Scientist: The target is a 3-hydroxyacyl-CoA dehydrogenase from Protostomia, possibly just one domain of it: MIFSDTPGFIVNRLLVPYLLEAVRMIERGDATAEDIDTAMKLGAGYPMGPIELLDYVGLDTSKYIVDGWKKRYPNEPSFKTSELLNKIVSEGKLGKKTGAGFYNYKK

The starting binder is a nanobody, numbered sequentially along its chain rather than by an antibody scheme: QVQLVESGGGSVQAGGSLRLSCAASGNTEGVFSYGWFRQAPGKEREGVAALNLIMDKAYYADSVKGRFTVSLDNAKNTVYLQMNSLKPEDTALYYCAASDVILLANPLNERFYDYWGQGTQVTVSA

Folding the sequences together gives this model.
């Protein structure tokens, strides 16, 4: 088994499954978006939690990225698409740029 | 796939200014950082300035802080490097680069960049 050794590939290869699992935790009812983001910032020192990162990237862009990784690795369970992500995108809640995503950015 | 084309290089006397342009085309929606790198003859390529589009922040090498400004015109998909108070040590081949890496930190590391322009020469005479 051969993996790319570029730092950029490694970052995205690890980060994309991590972001998807955070969404799946919300889908399952394991935790709220706020609790996930707080836990990762305080517990792991992330400068931005995974759910707010998705909203900053844009949920349409995030879905495009996930779909690309799934196409590249079709048999890898860690890239399974999220129905919750798909639903939020279909509602036009694309993140900070639209004023709403997983969070509400309207005052 | 992202294509990058630099322009605006040339010769200038010390103290002068140049503005480099980098026209980006292709799948630019997946680009999260743009960077300017430079390589002088016989030296390793080094980071000059970069934009982290996720963090909405510009980063600069210490040697160019206060003199260079990086910016993006979203309408034109064009990255600029405004270079003021140029010095002979700024002489180099300048490269534009783009990254699809989801970075939460300083993107001035060429190893994060898979998309590169051909480079444009900047020559600063004493």
């Amino acid at each position: 088994m051969i993996f790319s050794d570029t730092p950029g590939f490694i970052v995205n290869r690890l980060l994309v499954p991590y972001l998807l699992e955070a969404v799946r935790m919300i889908e399952r009812g394991d935790a709220t978006a706020e609790d996930i983001d707080t836990a990762m910032k305080l517990g792991a020192g992330y400068p931005m939690g995974p759910i707010e990162l998705l909203d900053y990237v844009g949920l349409d862009t995030s879905k495009y990225i996930v779909d690309g990784w799934k196409k590249r690795y079709p048999n890898e369970p860690s890239f399974k698409t999220s129905e919750l992500l798909n639903k939020i995108v279909s509602e036009g809640k694309l993140g900070k740029k639209t004023g709403a995503g997983f969070y509400n950015y309207k005052k | 796939q992202v294509q990058l084309v630099e322009s605006g290089g040339g010769s200038v006397q010390a103290g002068g200014s140049l503005r480099l342009s980098c026209a980006a085309s292709g799948n630019t929606e997946g680009v999260f950082s743009y960077g300017w790198f430079r390589q002088a003859p016989g030296k390793e390529r080094e980071g000059v300035a970069a934009l982290n589009l996720i963090m909405d922040k510009a980063y600069y090498a210490d040697s160019v802080k206060g003199r260079f400004t990086v910016s993006l015109d979203n309408a034109k998909n064009t990255v600029y490097l405004q270079m003021n108070s140029l010095k002979p040590e700024d002489t180099a081949l300048y490269y534009c680069a783009a990254s699809d890496v989801i970075l939460l930190a300083n993107p001035l590391n060429e190893r994060f960049y898979d998309y590169w322009g051909q480079g444009t020469q900047v020559t600063v005479s004493a």

Where does it sit?

Colleague: On a largely hydrophobic surface of helices and loops. The binder's CDR3 covers the target's P7, G8, V11, L15, P47 and L53, with backbone hydrogen bonds from D100 and I102 to the target's N12. F32 in CDR1 rests on the target's V57, T61 and I65, and I54 in CDR2 on its L53 and V57. All structures and binding outcomes here are computed, not measured.

Scientist: True or false: L104→V in CDR3 would boost the binder's predicted affinity.

Colleague: True, by a large margin. The leucine lies against the target's P47 and L53, while valine makes no lasting contact. However, the binder's I54 now reaches the target's Y56, and I102 adds packing against its N12 and I65. The shorter side chain may let the other residues settle closer. This mutant becomes the reference, the best design so far, on which further mutations are made.

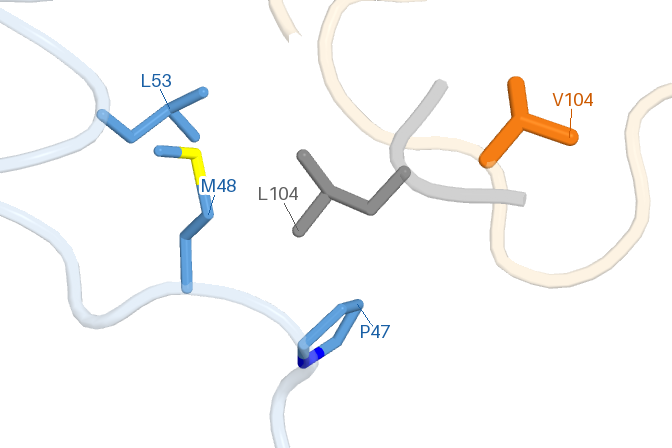
L104→V beside the target's P47, M48 and L53, with the old side chain gray, the new one orange and target residues blue. Each close-up shows one of several predicted models, with close polar atoms joined by dashes; the discussion ignores those that don't recur across predictions.

Scientist: Is D100→G in CDR3 tolerated without loss of predicted affinity?

Colleague: No, predicted affinity falls sharply. Glycine keeps the backbone hydrogen bond to the target's N12, so the contacts don't explain it. Perhaps the aspartate helps hold the loop in shape.

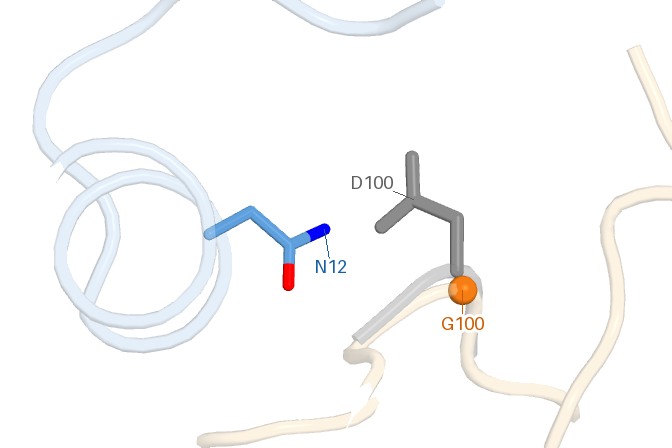
D100→G beside the target's N12.

Scientist: Assume D100→S is introduced instead. Is binding predicted to drop?

Colleague: Yes, steeply. Again the backbone bond to the target's N12 survives. A small polar side chain apparently cannot supply whatever aspartate provides, so the reference keeps D100.

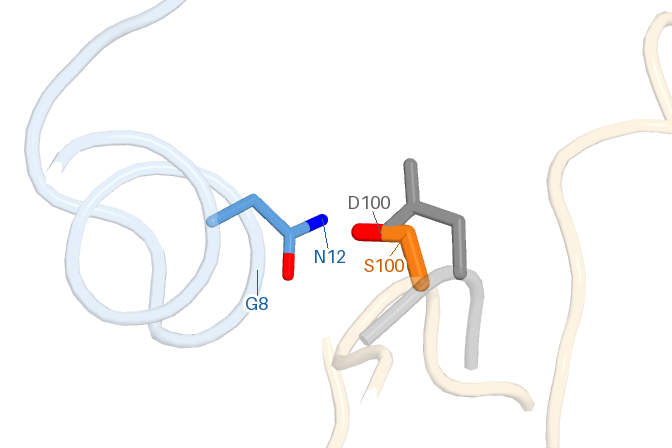
D100→S near the target's G8 and N12.

Scientist: True or false: F32→Q/L103→Y, in CDR1 and CDR3, would raise predicted affinity.

Colleague: False; it is predicted to fall a long way. In the reference, F32 touches the target's V57 and I65, and L103 lies against its Y46, P47 and L53. The mutant has no reliable modelled pose. Polar glutamine could suit that greasy surface poorly, or tyrosine could crowd its site, but the two can't be separated.

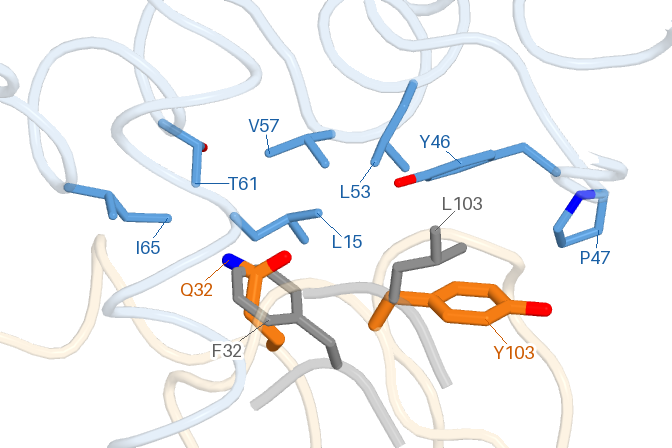
L103→Y and F32→Q with the target's L15, Y46, P47, L53, V57, T61 and I65.

Scientist: Does predicted affinity hold up under I102→V/L103→I/D114→F, all in CDR3?

Colleague: No, the predicted loss is large, and the binder can't be placed with confidence. In the reference, I102 packs against the target's N12, L15, L53 and I65, L103 against its Y46, P47 and L53, and D114 against its T6. Shortening one central side chain and shifting the branch of the next may spoil the fit, though replacing a charge with a ring at 114 could also matter.

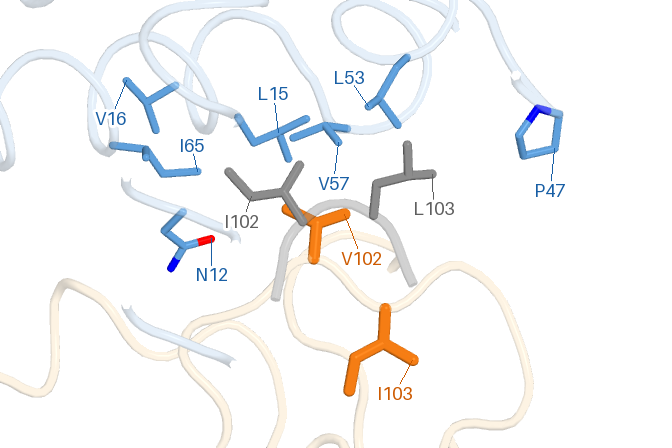
I102→V and L103→I among the target's N12, L15, V16, P47, L53, V57 and I65.

Scientist: Suppose we take F112→T in CDR3. Is binding predicted to weaken?

Colleague: Yes, greatly. The phenylalanine covers the target's P7 and V11, and threonine keeps hold of neither. The binder's R111 also loses the target's P7, and I54 loses its L53. A new hydrogen bond from the binder's D114 to the backbone of the target's G8 seems poor compensation for that packing.

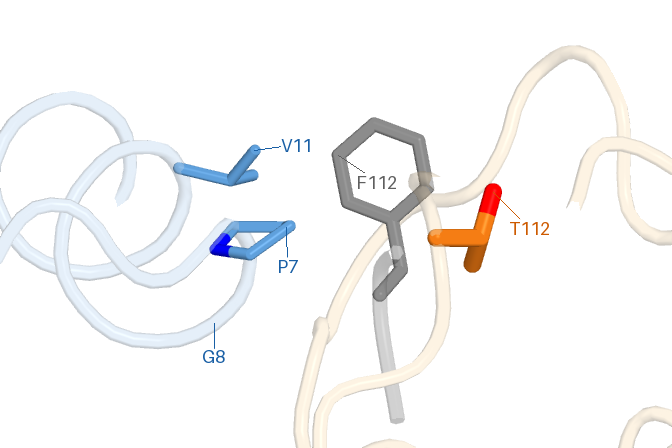
F112→T beside the target's P7, G8 and V11.

Scientist: True or false: R111→F/F112→A would improve predicted affinity.

Colleague: False; the prediction is much worse. Alanine at 112 loses the target's P7 and V11, and phenylalanine at 111 only grazes P7, where arginine packs against it. Moving the ring one position along doesn't appear to replace it.

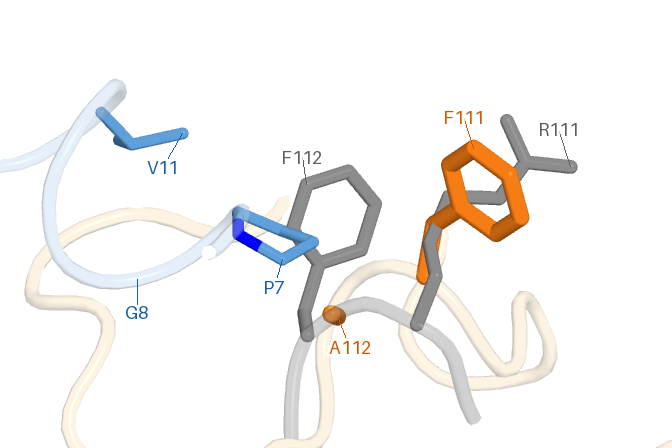
F112→A and R111→F near the target's P7, G8 and V11.

Scientist: Is V101→I in CDR3 accommodated with no cost in predicted affinity?

Colleague: No, the predicted cost is heavy. Valine sits against the target's G8 and V11, and with isoleucine no dependable pose emerges. Since glycine has no side chain, the valine probably lies close to the helix backbone, with little room for an extra carbon.

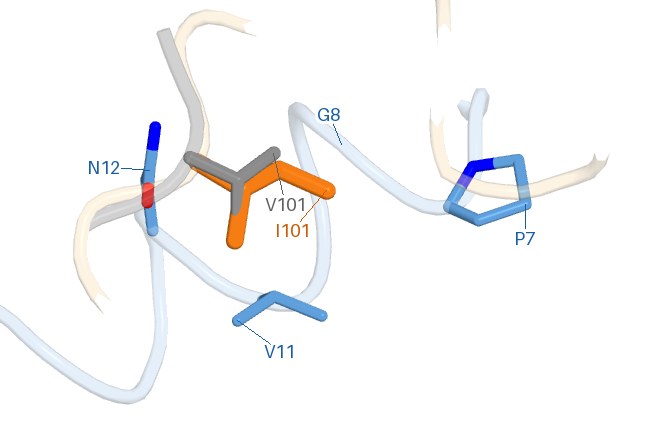
V101→I beside the target's P7, G8, V11 and N12.

Scientist: With F32→W/D100→T/D114→K, is binding expected to drop?

Colleague: Yes, a large drop is expected. In the reference, F32 meets the target's V57 and I65, the D100 backbone bonds to its N12, and D114 touches its T6. The mutant's placement is too uncertain to say what survives. A bigger ring, the loss of D100 and a charge reversal are all possible causes.

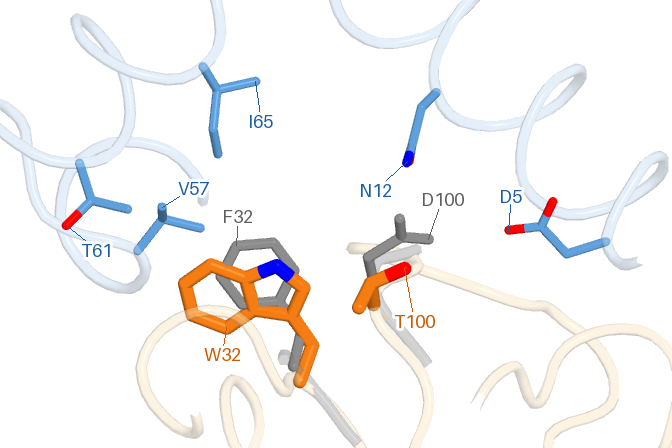
F32→W and D100→T with the target's D5, N12, V57, T61 and I65.

Scientist: True or false: E29→R/D56→E/R111→L, one mutation in each CDR, would strengthen predicted binding.

Colleague: True, predicted affinity goes up. E29 has no stable contact, but arginine there hydrogen-bonds to the backbone of the target's D60 and lies against its Y64. A positive charge may also suit the neighborhood of that aspartate. E56 just brushes the target's K96, where D56 has no steady partner, and L111 trades packing on the target's P7 for a light touch on P7 and G8. R29 is the most plausible contributor, though it isn't isolated. All three carry into the new reference.

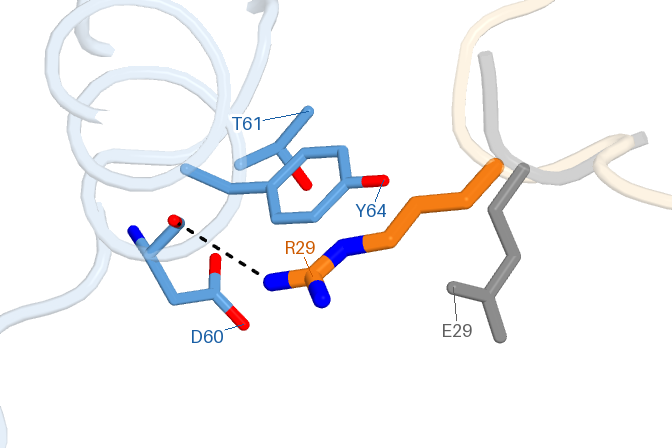
E29→R beside the target's D60, T61 and Y64.

Scientist: Is F32→Y/I102→V/F112→I tolerated, as far as predicted affinity goes?

Colleague: No, predicted affinity is far lower, with no trustworthy pose. Three hydrophobic anchors change together: F32 on the target's V57, T61 and I65, I102 on its N12, L15, L53 and I65, and F112 on its P7 and V11. The substitutions look mild, but any of them might disturb a close fit.

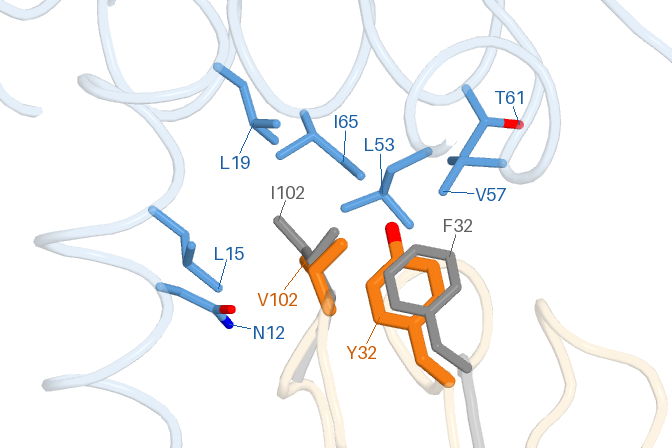
I102→V and F32→Y among the target's N12, L15, L19, L53, V57, T61 and I65.

Scientist: Assume I54→V/L103→V/F112→I. Is binding predicted to fall?

Colleague: Yes, substantially. V54 keeps the target's Y56 and V57 but loses L53. V103 keeps the target's L15 and L53 but loses Y46 and P47. I112 has no persistent contact in place of the ring's hold on the target's P7 and V11. Each smaller side chain covers less surface, so hydrophobicity without reach seems insufficient.

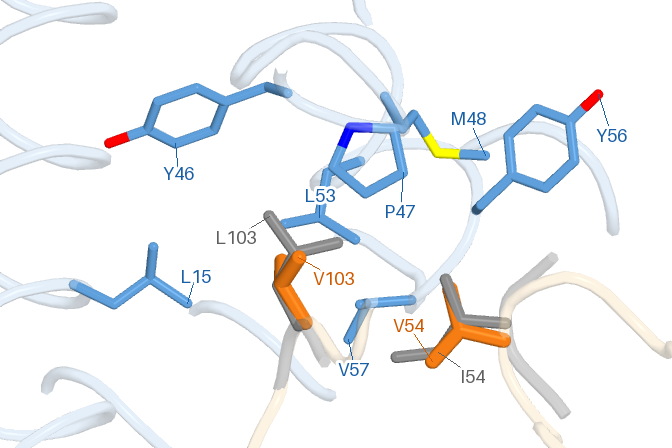
L103→V and I54→V with the target's L15, Y46, P47, M48, L53, Y56 and V57.

Scientist: True or false: G30→L/L111→R, in CDR1 and CDR3, would increase predicted affinity.

Colleague: True, the prediction improves. Glycine at 30 makes no steady contact, whereas leucine packs against the target's Y64 and I65, extending the hydrophobic patch beside the binder's F32. The restored arginine at 111 again rests on the target's P7, which leucine only skims. Either or both could account for the gain, and both stay in the new reference.

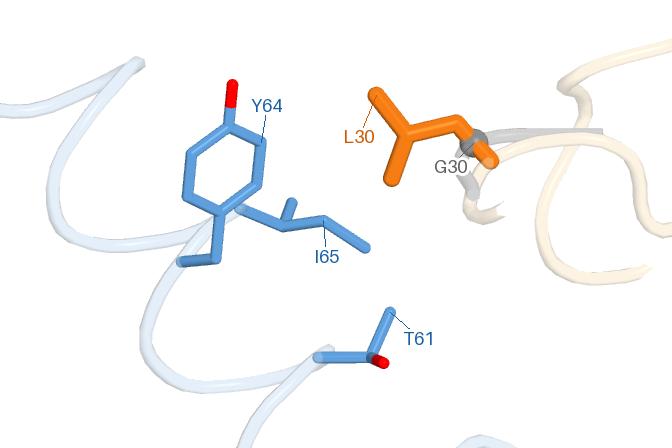
G30→L beside the target's T61, Y64 and I65.

Scientist: Can the binder take F32→Y alone without losing predicted affinity?

Colleague: No, it is predicted to lose a great deal. Phenylalanine packs against the target's V57, T61 and I65, while tyrosine makes only glancing contact with them. The sole difference is a hydroxyl, which suggests a snug, mostly nonpolar site that can't accommodate it.

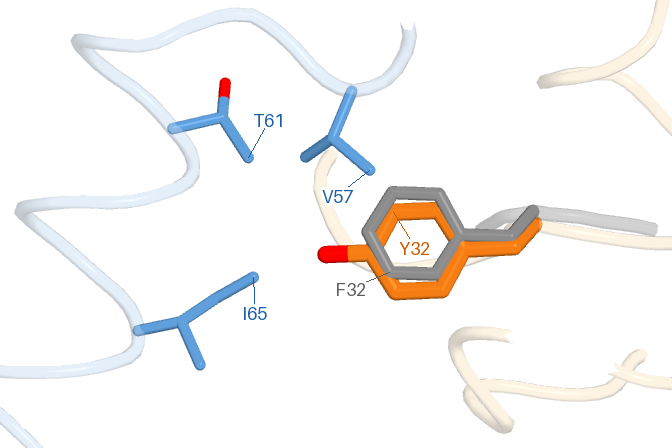
F32→Y beside the target's V57, T61 and I65.

Scientist: If N27→M is introduced in CDR1, is binding predicted to drop?

Colleague: No, it's predicted to stay about level. Asparagine grazes the target's Y64 and methionine packs against it, but the added contact brings no clear benefit, perhaps because it lies at the rim. The reference keeps N27.

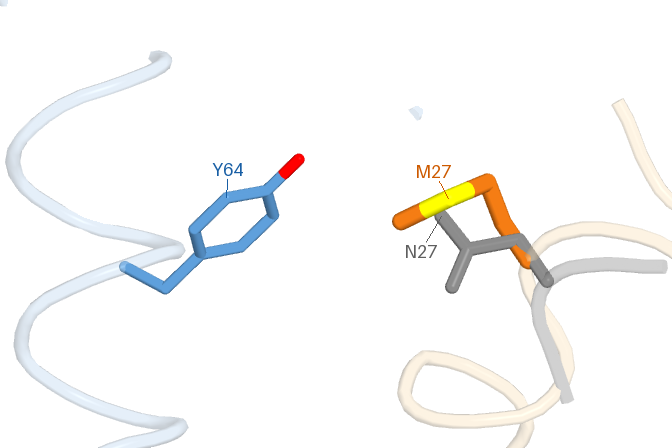
N27→M beside the target's Y64.

Scientist: True or false: L30→R/D100→Q would boost predicted affinity.

Colleague: False; it is predicted to go down. Arginine at 30 keeps the target's Y64 but loses I65, a more natural partner for leucine. Q100 retains the backbone bond to the target's N12, yet the binder's I102 loses the target's I65 and L103 loses its L15. The central packing seems to loosen, though either mutation could be responsible.

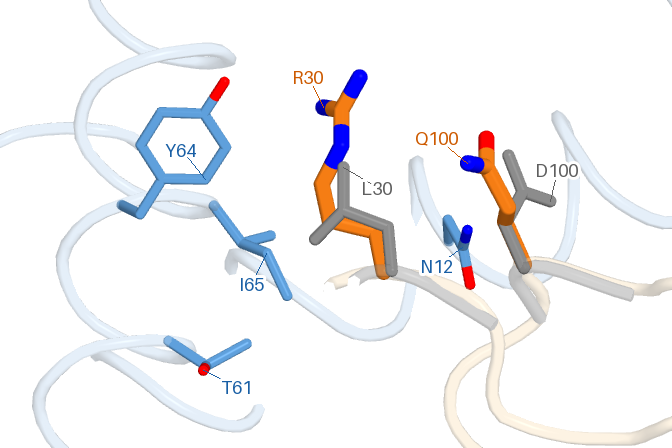
L30→R and D100→Q with the target's N12, T61, Y64 and I65.

Scientist: Is L30→Y/I54→Q/M55→I, across CDR1 and CDR2, tolerated without loss of predicted affinity?

Colleague: No, there is a large predicted loss. Y30 holds the target's Y64 but not I65. Q54 stays on the target's V57 and exchanges Y56 for L53, bringing a polar amide to a nonpolar surface. I55 keeps the target's M48 but loses P47, which methionine reaches. The binder's F32 also slips off the target's T61. These losses probably add up, but their shares are unknown.

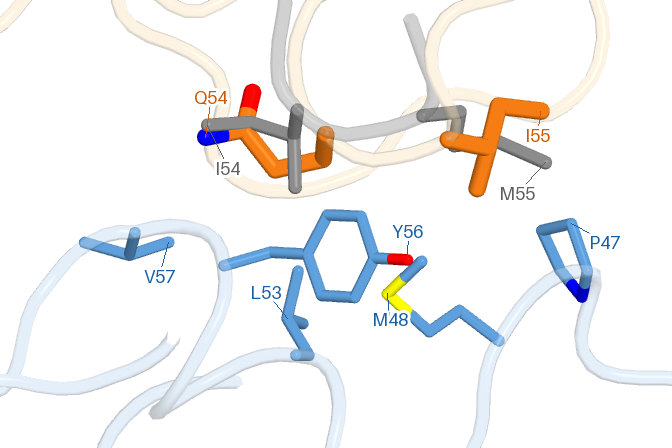
I54→Q and M55→I near the target's P47, M48, L53, Y56 and V57.

Scientist: Which design comes out best overall?

Colleague: The one carrying E29→R/G30→L/D56→E/L104→V, with R111 as at the start. It is predicted to bind far better than the starting nanobody, with a confidently modelled interface. In this model R29 hydrogen-bonds to the target's T61 and packs against its T61 and Y64.

Its sequence is: QVQLVESGGGSVQAGGSLRLSCAASGNTRLVFSYGWFRQAPGKEREGVAALNLIMEKAYYADSVKGRFTVSLDNAKNTVYLQMNSLKPEDTALYYCAASDVILVANPLNERFYDYWGQGTQVTVSA

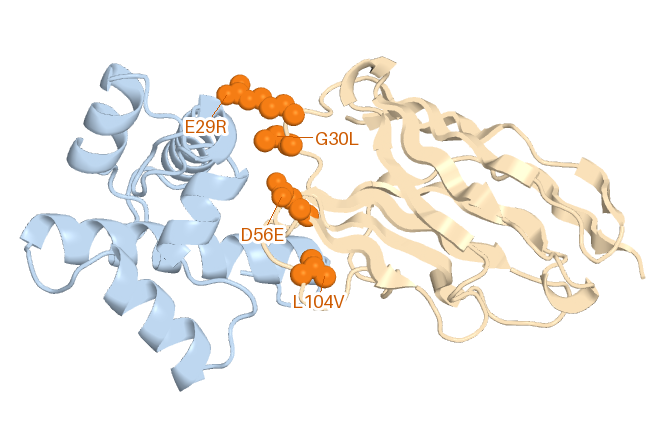
The whole final complex, with the target pale blue, the binder pale orange and side chains that differ from the start as orange spheres.

Scientist: So what does this target want from a binder?

Colleague: The predictions favor closely fitted hydrophobic side chains around backbone hydrogen bonds to the target's N12. In CDR3, that means a compact valine at 101 against the target's G8 and V11, and phenylalanine at 112 over its P7 and V11, with R111 alongside. I102 and L103 cover the target's L15 and L53, although they are changed only in combinations. Aspartate is preferred at 100 and valine over leucine at 104, for reasons their own side-chain contacts don't reveal.

In CDR1, the predictions favor phenylalanine at 32 against the target's V57, T61 and I65. They also lean toward arginine at 29 and leucine at 30 to reach its Y64, and toward keeping CDR2's I54 on the target's Y56 and V57 and M55 on its P47 and M48, with that evidence coming from combined mutations.

They argue against enlarging V101, adding a hydroxyl to F32, replacing D100 or removing the ring at 112. Even a chemically conservative swap can be costly in the center of this site, while an extra contact at its edge need not improve predicted binding.